Side-chain recognition between a minibinder and a TRAM domain-containing protein

The target, a TRAM domain-containing protein from the Terrabacteria group: MLDTSTIIDGRIADISQTGFIVGTLVVPRFVLNELQRIADSADTMRRNRGRRGLEILNRLQKDATVPIEIVDTDVEGIADVDGKLVKMARDQHCPIITNDFNLNRVAELQGVKVLNINELANAIKPVLLPGEDIHIKIMQDGKELGQGVGYLDDGTMIVVENGRQFMNMMIEVTVTRVLQTVAGRMIFAHPKQQANIASNPAPAPQSSLKQRQA

The starting minibinder, 94 residues long: QPRAFEFENPEDEELLGQIWRRLYELFRAESEEEKERIREELDELFERAARSEAAFFFEQAMQRGVFYFFEMSGQEEEFERVYERIQEIFEANR

Predicted complex (target, then binder):
């Protein structure tokens, strides 16, 4: 069951074309009516979002990859669309597809399964594992001593220990850990050990002074 | 395969640095007069970032960076104001 936010977002149309969606996409009439009200808004930004949502819905109907149905069922005694969605989904034992944080929370409290496109998007991103090497440009200082910060092209933040010395340089770093935060994924790394002419840290004589051998 | 971000336009690289400098000064400012002046400067910088070819990157990087750098500042109200202001400006220029 689709809510208004998911239709306006538009990624559901691209996801449906992949063949990962099994079954029928259901759009209640009251969701369609809300989308139409947004498309008729006096606020230019809301109106443009609503009209984009109607365009996405039209694409979903024309693309026969996944069946879509607009159902005329309404929920009496509930005034708001979110409440109607949760009640209908509970009664029909079907999930809600939404990106709305509040709707997600309310649905879960009432035992309704939620499918969140942002969670899907995060789950399918390529995973950087500890020990992997990546190239990153150090673009700013970190909050702790010696840290440098760079970014991946999706905005993922990379915090590089001892990276400050490489400010404005593209360097190779080794991932040490991955941290999930409320603002998204963060990656910690350190500069890759360089094996260069200085790899022999001391030009120690072969007859070492104290017979120390590492 | 993850790709490192680099600005194609050097003016955008300088803009990112200017934004971070002003954010840092905002969270260290002691008077409301100074904070308000910095907020006005930040709005101008956010507008430039939102009109950049790199607008998507700016929005994503700034929201993550504001969370990371300032979550421990003890100024939750200013943090929330900045976070929402970034969203407002980028949404208005989309």
């Amino acid at each position: 069951m689709l809510d208004t936010s998911t239709i306006i977002d538009g990624r559901i149309a691209d996801i449906s074309q992949t063949g990962f969606i099994v079954g029928t996409l259901v759009v209640p009439r009251f969701v369609l009516n809300e989308l139409q009200r947004i498309a008729d808004s006096a606020d230019t930004m809301r109106r443009n979002r609503g009209r984009r949502g109607l365009e996405i819905l039209n694409r979903l109907q024309k693309d026969a990859t996944v069946p879509i149905e607009i159902v005329d069922t309404d929920v009496e005694g509930i005034a708001d669309v979110d409440g109607k969605l949760v009640k209908m989904a509970r009664d029909q034992h079907c999930p809600i597809i939404t990106n709305d944080f509040n709707l997600n929370r309310v649905a879960e409290l009432q035992g309704v399964k939620v499918l969140n496109i942002n969670e899907l998007a995060n789950a399918i991103k390529p995973v950087l594992l500890p020990g992997e090497d990546i190239h990153i440009k150090i673009m700013q200082d970190g909050k702790e001593l010696g840290q440098g910060v760079g970014y991946l092209d999706d905005g993922t933040m990379i915090v590089v220990e001892n990276g400050r010395q490489f400010m404005n340089m593209m360097i190779e770093v080794t991932v040490t850990r991955v941290l999930q935060t409320v603002a998204g994924r963060m990656i910690f790394a350190h500069p890759k050990q360089q094996a260069n002419i200085a790899s022999n840290p001391a030009p120690a004589p072969q007859s070492s002074l104290k017979q120390r051998q590492a | 395969q993850p790709r490192a971000f680099e600005f194609e336009n050097p003016e955008d690289e300088e803009l990112l640095g200017q934004i971070w400098r002003r954010l840092y000064e905002l969270f260290r400012a002691e008077s409301e007069e100074e904070k308000e002046r910095i907020r006005e400067e930040l709005d101008e910088l956010f507008e430039r970032a939102a009109r950049s070819e790199a607008a998507f990157f700016f929005e994503q990087a700034m929201q993550r960076g504001v969370f990371y750098f300032f979550e421990m500042s003890g100024q939750e109200e200013e943090f929330e104001r900045v976070y929402e202001r970034i969203q407002e400006i980028f949404e208005a220029n989309r």

The site comprised the target strands bearing K137, M139, Y151 and M157, together with the loops around K143 and V182. The binder's N-terminal loop made backbone hydrogen bonds with target Y151 and D153, while its helices 1 and 3 presented side chains to the site. None of these binders was made or assayed; all structures and binding effects are predictions. Each mutant was built on, and compared with, the best sequence so far, called the working design.

1. F57N replaced a phenylalanine in binder helix 3 that lay against target Y151 and G155. Applied to this binder, the change was predicted to be severely detrimental to binding. No reliable bound arrangement emerged. A small polar amide probably could not cover the tyrosine and the exposed glycine backbone as a flat ring had. F57 was retained.

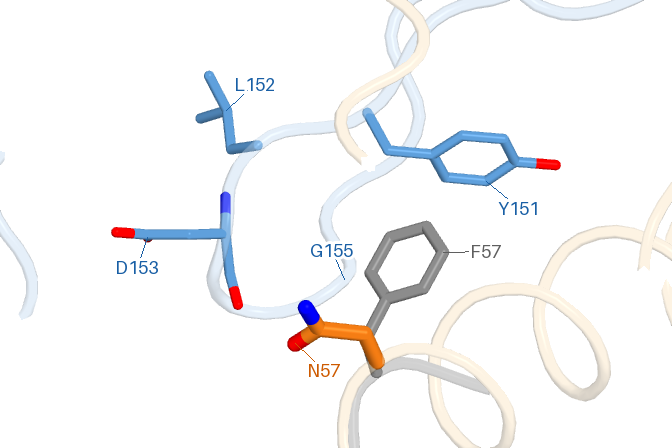
F57N laid onto the earlier design's pose, with the old side chain gray, the new one orange and target Y151, L152, D153 and G155 blue. These views use one predicted model apiece and draw its polar contacts as dashes; the text goes by what most predictions agree on, which may be fewer bonds.

2. Q63L altered a helix 3 glutamine that only grazed target A183. The computed outcome for engagement of the target was essentially no change. Leucine remained just as peripheral, which may explain the indifference. Elsewhere, binder R64 gained a hydrogen bond to the backbone of target R185, and binder F69 left target Q140. The mutant was set aside.

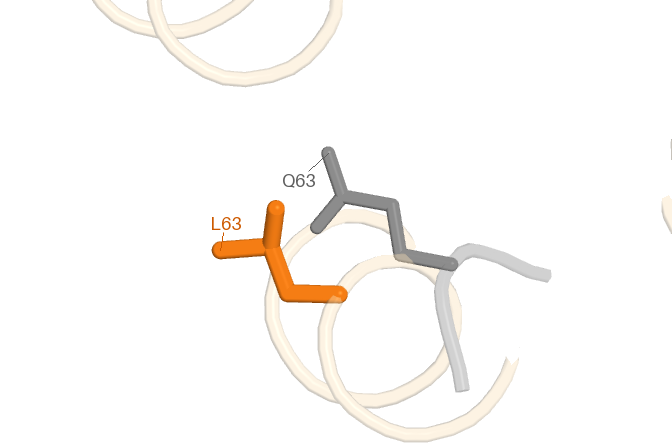
Q63L, with no target residue near enough to be drawn.

3. P2N exchanged a proline in the binder's N-terminal loop that rested on target L128 and L152. Relative to the working design, it seemed to leave predicted complex formation unaffected. Asparagine kept the L152 contact but not L128, and binder F69 again left target Q140. The proline ring was apparently dispensable, but the change offered no advantage and was not kept.

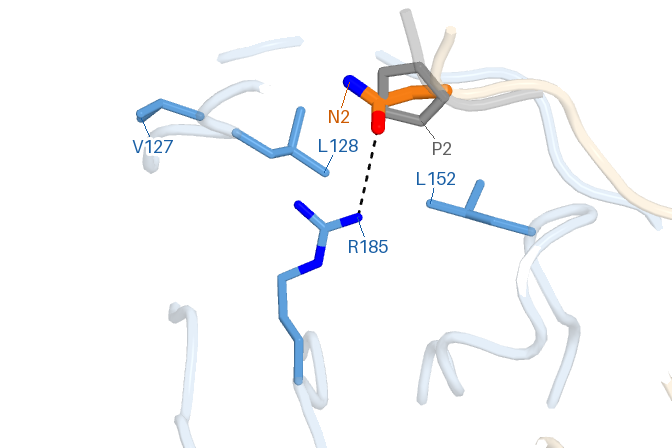
P2N beside target V127, L128, L152 and R185.

4. R64Y removed a helix 3 arginine that touched target G155 and A183 and sat near the like charge of target K125. The change was predicted to be highly detrimental to binding. The mutant could not be placed on the target with confidence. Any relief of repulsion was presumably outweighed by the difficulty of fitting a rigid ring where a flexible polar chain had been. R64 stayed.

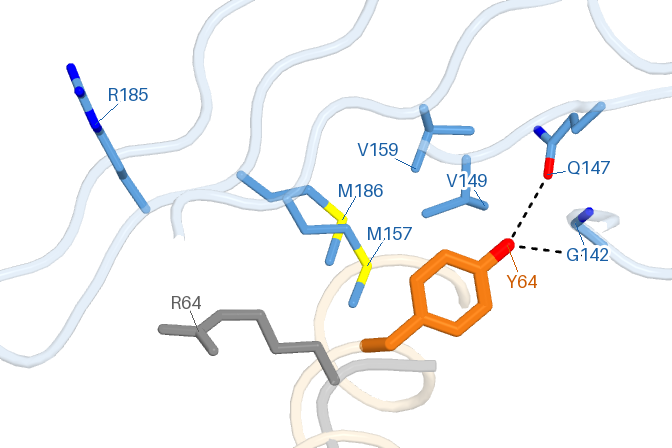
R64Y with target residues including Q147, V149, M157, V159 and M186.

5. F69D replaced a helix 3 ring that contacted target Q140, G142 and K143. The modelled outcome for engagement was a loss. Aspartate formed a salt bridge with K143, the binder shifted, and its L16 met target Q140. An ion pair, which pays a price for shedding water, probably did not compensate for the lost aromatic packing. The change was dropped.

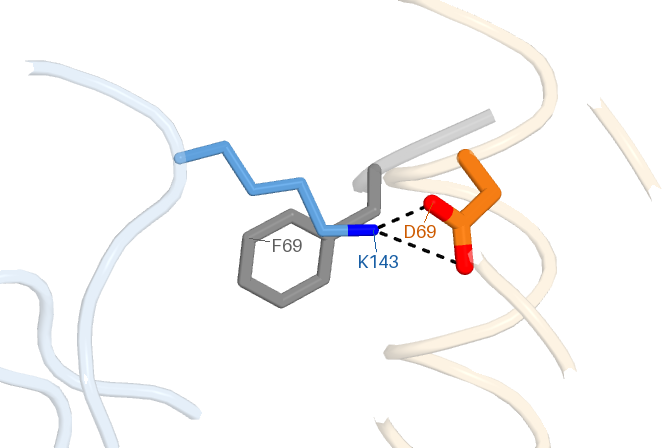
F69D and target K143, with the old binder laid onto the new pose.

6. A4L+E13Q+L16F altered the N-terminal loop and helix 1. Binder A4 had nestled against target I136 and M170, E13 had formed a salt bridge with target K137, and L16 had brushed target M139 and Q140. Relative to the working design, the set seemed to strongly disfavor predicted complex formation. No dependable pose was found. Crowding by the larger residues or loss of the charge pair could have been responsible, but neither was isolated. The set was discarded.

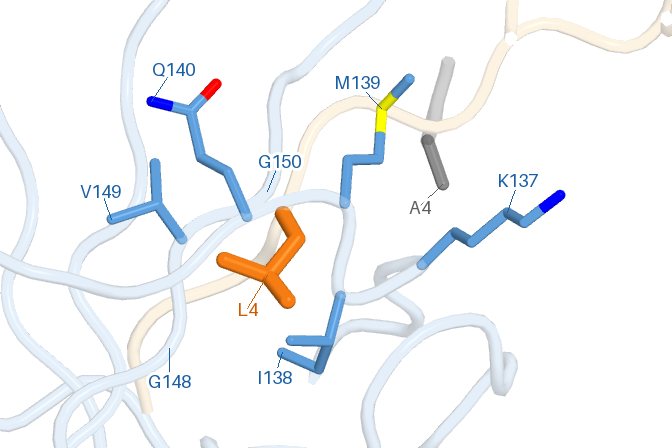
A4L laid onto the earlier design's pose, with target residues including K137, I138, M139 and Q140.

7. F57A cut the binder ring that covered target Y151 and G155 back to a methyl group. This was predicted to be very harmful to binding, and the binder's placement became uncertain. Since a small nonpolar residue fared badly, as polar asparagine had, the likely common cause was loss of the ring's broad surface. F57 again remained.

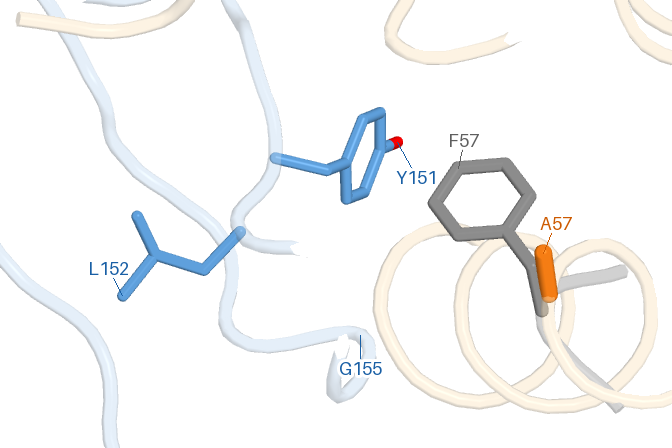
F57A laid onto the earlier design's pose, beside target Y151, L152 and G155.

8. E13H+A61W+A92L changed the binder's salt-bridge partner for target K137, a helix 3 alanine against target Y151, and a helix 4 alanine with no lasting target contact. The computed result for engagement was a loss. The pose was too uncertain to assign contacts. Tryptophan may have crowded Y151, and a mostly uncharged histidine would not replace the salt bridge, but their shares were unknown. None of the changes was kept.

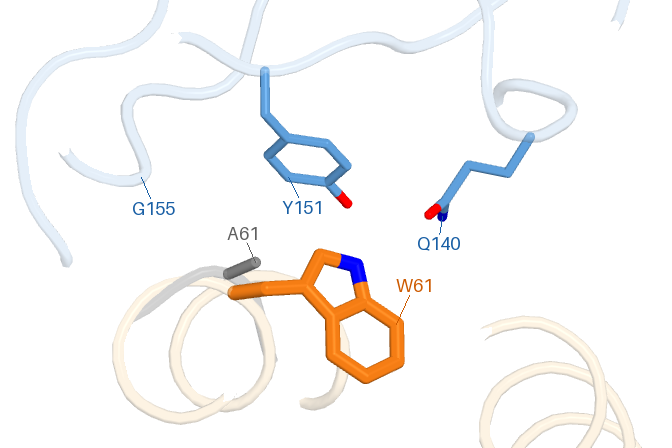
A61W laid onto the earlier design's pose, with target Q140, Y151 and G155.

9. F67V shrank a helix 3 residue that spanned target loop residues T181, V182 and A183. Compared with the working design, it appeared to favor modelled complex formation. Valine touched only T181. Binder L16 now reached target Q140 and Y151, and binder Y24 reached target K143, while binder F69 left target Q140 and G142. The smaller side chain may have let helix 1 settle closer in this setting. This mutant became the working design.

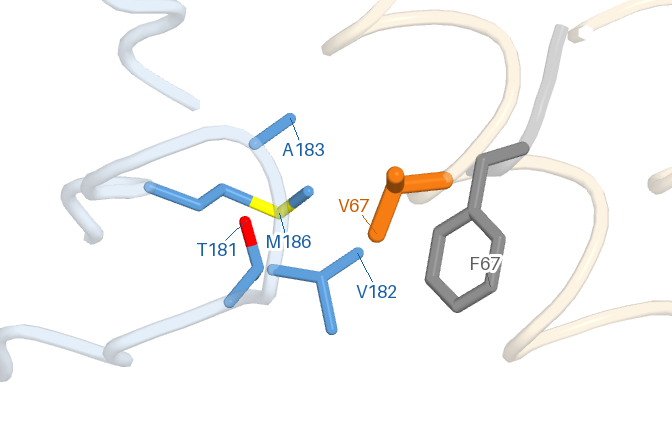
F67V beside target T181, V182, A183 and M186.

10. R3H+Q60S+V67T altered binder R3, whose backbone bonded to that of target D153; Q60, which skimmed target D154 and G155; and V67, which rested on target T181. Together the changes were predicted to be detrimental to binding. H3 and T67 preserved the old contacts, and S60 hydrogen-bonded to the D154 backbone. Binder R64 and F79 gained packing, although binder E91 lost a salt bridge with target R49. These contacts did not clearly explain the decline, and the set was rejected.

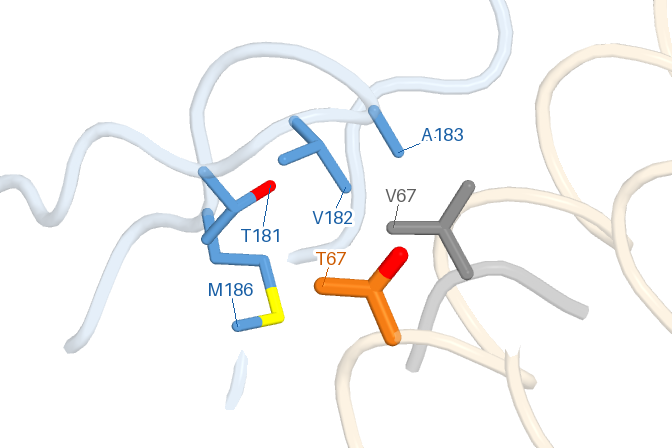
V67T with target T181, V182, A183 and M186.

11. F27Y added a hydroxyl to a helix 1 ring that had no persistent target contact. The predicted outcome for engagement was an improvement. Tyrosine lay against target K143, while binder M72 moved from K143 to target L179. Binder R64 gained target M157 and A183, whereas binder F5 and L16 lost target L152 and Y151, respectively. A polar-tipped ring plausibly suited lysine, with its hydrocarbon stem and charged end. Y27 joined V67 in the working design.

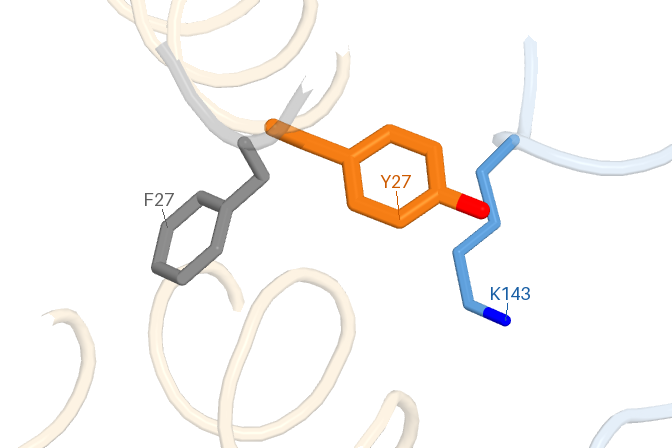
F27Y and target K143, with the old binder laid onto the new pose.

12. V67F restored the original ring where binder valine touched target T181. Relative to the working design, it seemed to leave computed complex formation about the same. Phenylalanine reached target T181, V182, A183 and M186, and binder R64 and Y83 gained contacts on that loop, but binder M72 lost target L179. Valine's earlier advantage thus appeared to depend on context, having faded with Y27 present. V67 was retained.

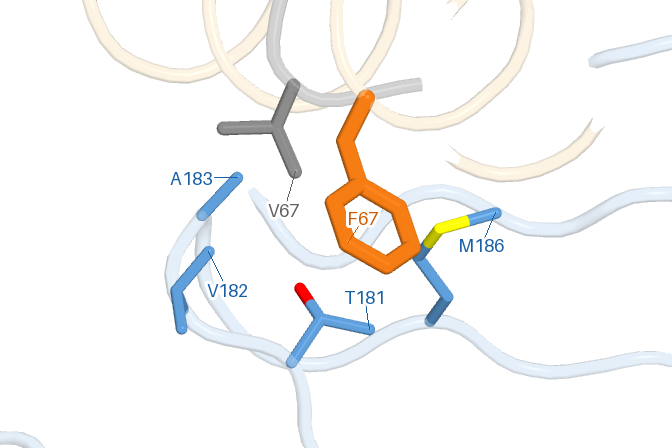
V67F among target T181, V182, A183 and M186.

13. F79K placed a charge in binder helix 4, where phenylalanine leaned on target V182. The change was predicted to be detrimental to binding. Lysine found no stable partner, although binder F5, E13 and L16 gained packing elsewhere. The nonpolar V182 probably needed a hydrophobic neighbor, and F79 stayed.

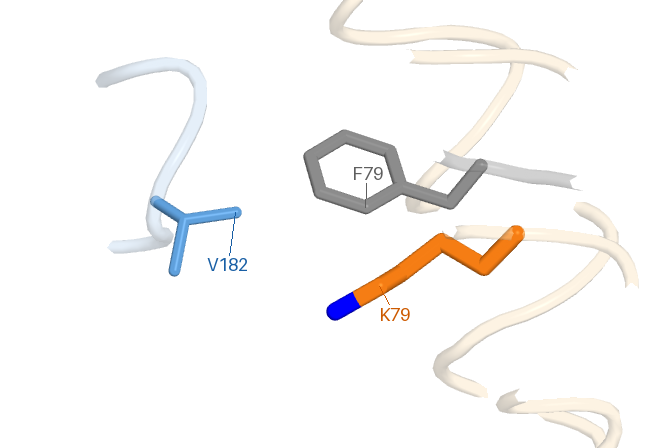
F79K beside target V182.

14. E71M replaced a helix 3 glutamate that scarcely reached target V182. The modelled outcome for engagement was no appreciable change. Methionine settled against V182, and binder L16 regained target Y151. With binder F79 already on that valine, further cover may have added little. The working design kept E71.

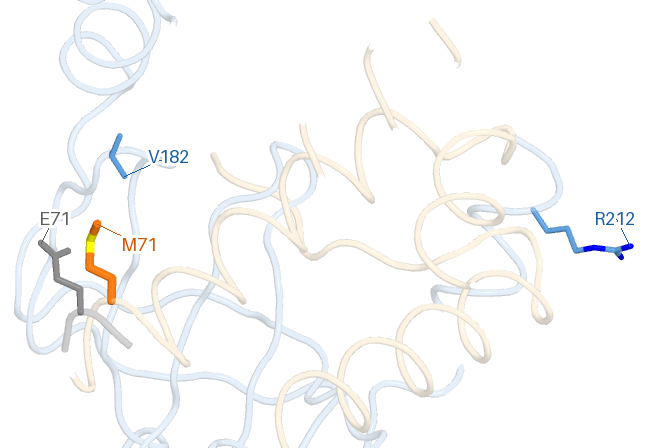
E71M with target V182 and R212.

15. Y27S+S73P+E76D changed the binder tyrosine on target K143, a helix 3 serine at the fringe of the same lysine, and a helix 4 glutamate without a regular target partner. Against the working design, the set seemed to greatly disfavor predicted complex formation. None of the new residues held a target contact. Binder M72 lost target L179 and M186, and binder F79 lost target V182, despite gains elsewhere that included a salt bridge from binder E91 to target R49. Removal of the ring and distortion of the helix by proline were both plausible causes. The set was discarded.

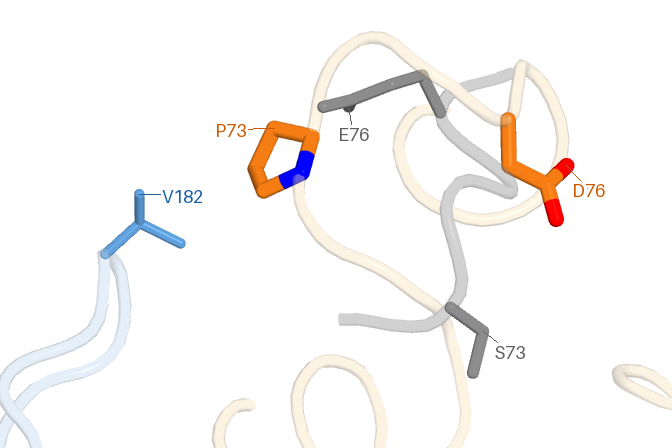
S73P+E76D and target V182, with the old binder laid onto the new pose.

16. E59R+Q63L+R94Q altered binder E59 in helix 3 and the terminal R94, neither in sustained contact with the target, and Q63, which grazed target A183. Applied together, the changes were predicted to be beneficial for binding. The new residues engaged the target no more than the old, but binder L16 regained target Y151 and binder R64 added target G184 and M186. The effect was presumably indirect and could not be assigned to one change; Q63L alone had been neutral in the starting binder. All three entered the working design.

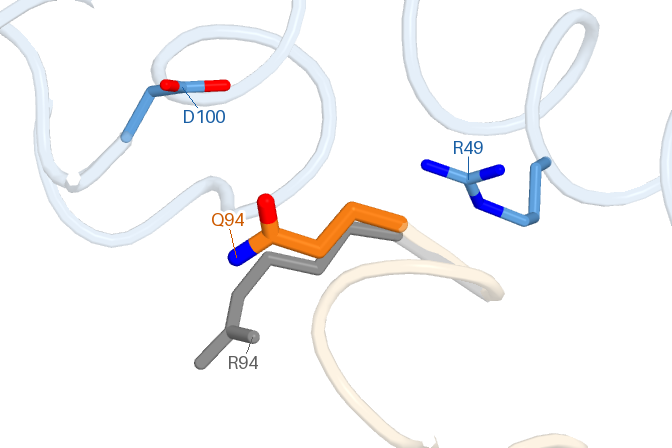
R94Q with target R49 and D100, the old binder laid onto the new pose.

17. Q60F+R64N+G65A remodelled part of helix 3. Binder Q60 had lightly touched target D154, G155 and A183, and binder G65 had brushed target M157. Binder R64 had hydrogen-bonded to the backbones of target G155, A183 and R185 amid extensive packing. The computed outcome for engagement was little or no change. F60 and A65 stayed marginal, N64 kept the G155 bond and packing on M157, and binder W20 gained packing on target D141. Relief of repulsion from target K125 may have offset the lost contacts, though the accompanying changes could also have contributed. The set was not adopted.

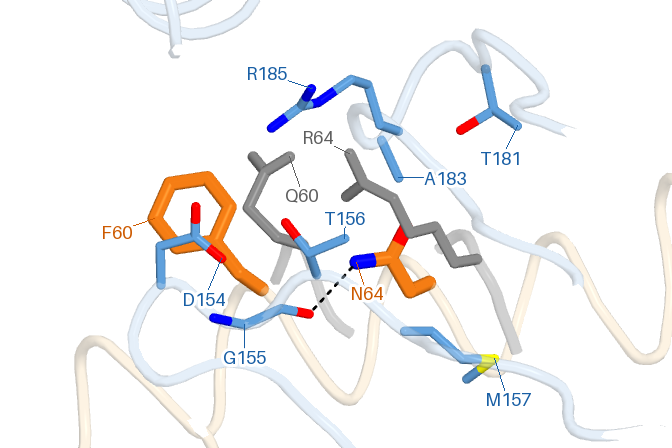
Q60F+R64N with target residues including D154, G155, M157, A183 and R185.

The best design was mutant 16, which carried F27Y+E59R+Q63L+F67V+R94Q relative to the start. It was predicted to be a far better binder than the starting sequence, and its interface was modelled with confidence.

Its sequence was: QPRAFEFENPEDEELLGQIWRRLYELYRAESEEEKERIREELDELFERAARSEAAFFFRQAMLRGVVYFFEMSGQEEEFERVYERIQEIFEANQ

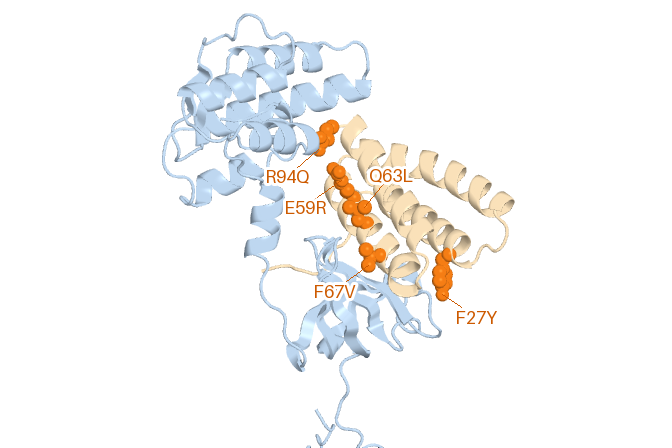
The whole final complex, with the target pale blue, the binder pale orange and the side chains that differ from the start as orange spheres.

The predictions favored a binder that covered the target's strands with aromatic and other nonpolar side chains. The clearest requirement was binder F57 against target Y151 and G155, with binder L16 and A61 sharing that tyrosine. Binder W20 and Y68 combined packing with hydrogen bonds, and binder F5 paired its backbone with Y151, although these positions were never varied. Binder E13 supplied an acid for target K137, but was changed only in combinations.

At the target's loops, the predictions favored binder rings Y27 and F69 around target K143, and hydrophobic binder F79 on target V182. Binder position 64 suited a polar side chain able to bond to the target backbone: arginine or, in one combination, asparagine. Valine sufficed at binder position 67, and added contact there or at 71 brought no predicted gain. The calculations argued against small residues at binder position 57, tyrosine at 64, and the exchange of rings for charges at 69 and 79, even where a salt bridge formed. Less certainly, they disfavored bulk at binder positions 4 and 61 and proline in helix 3.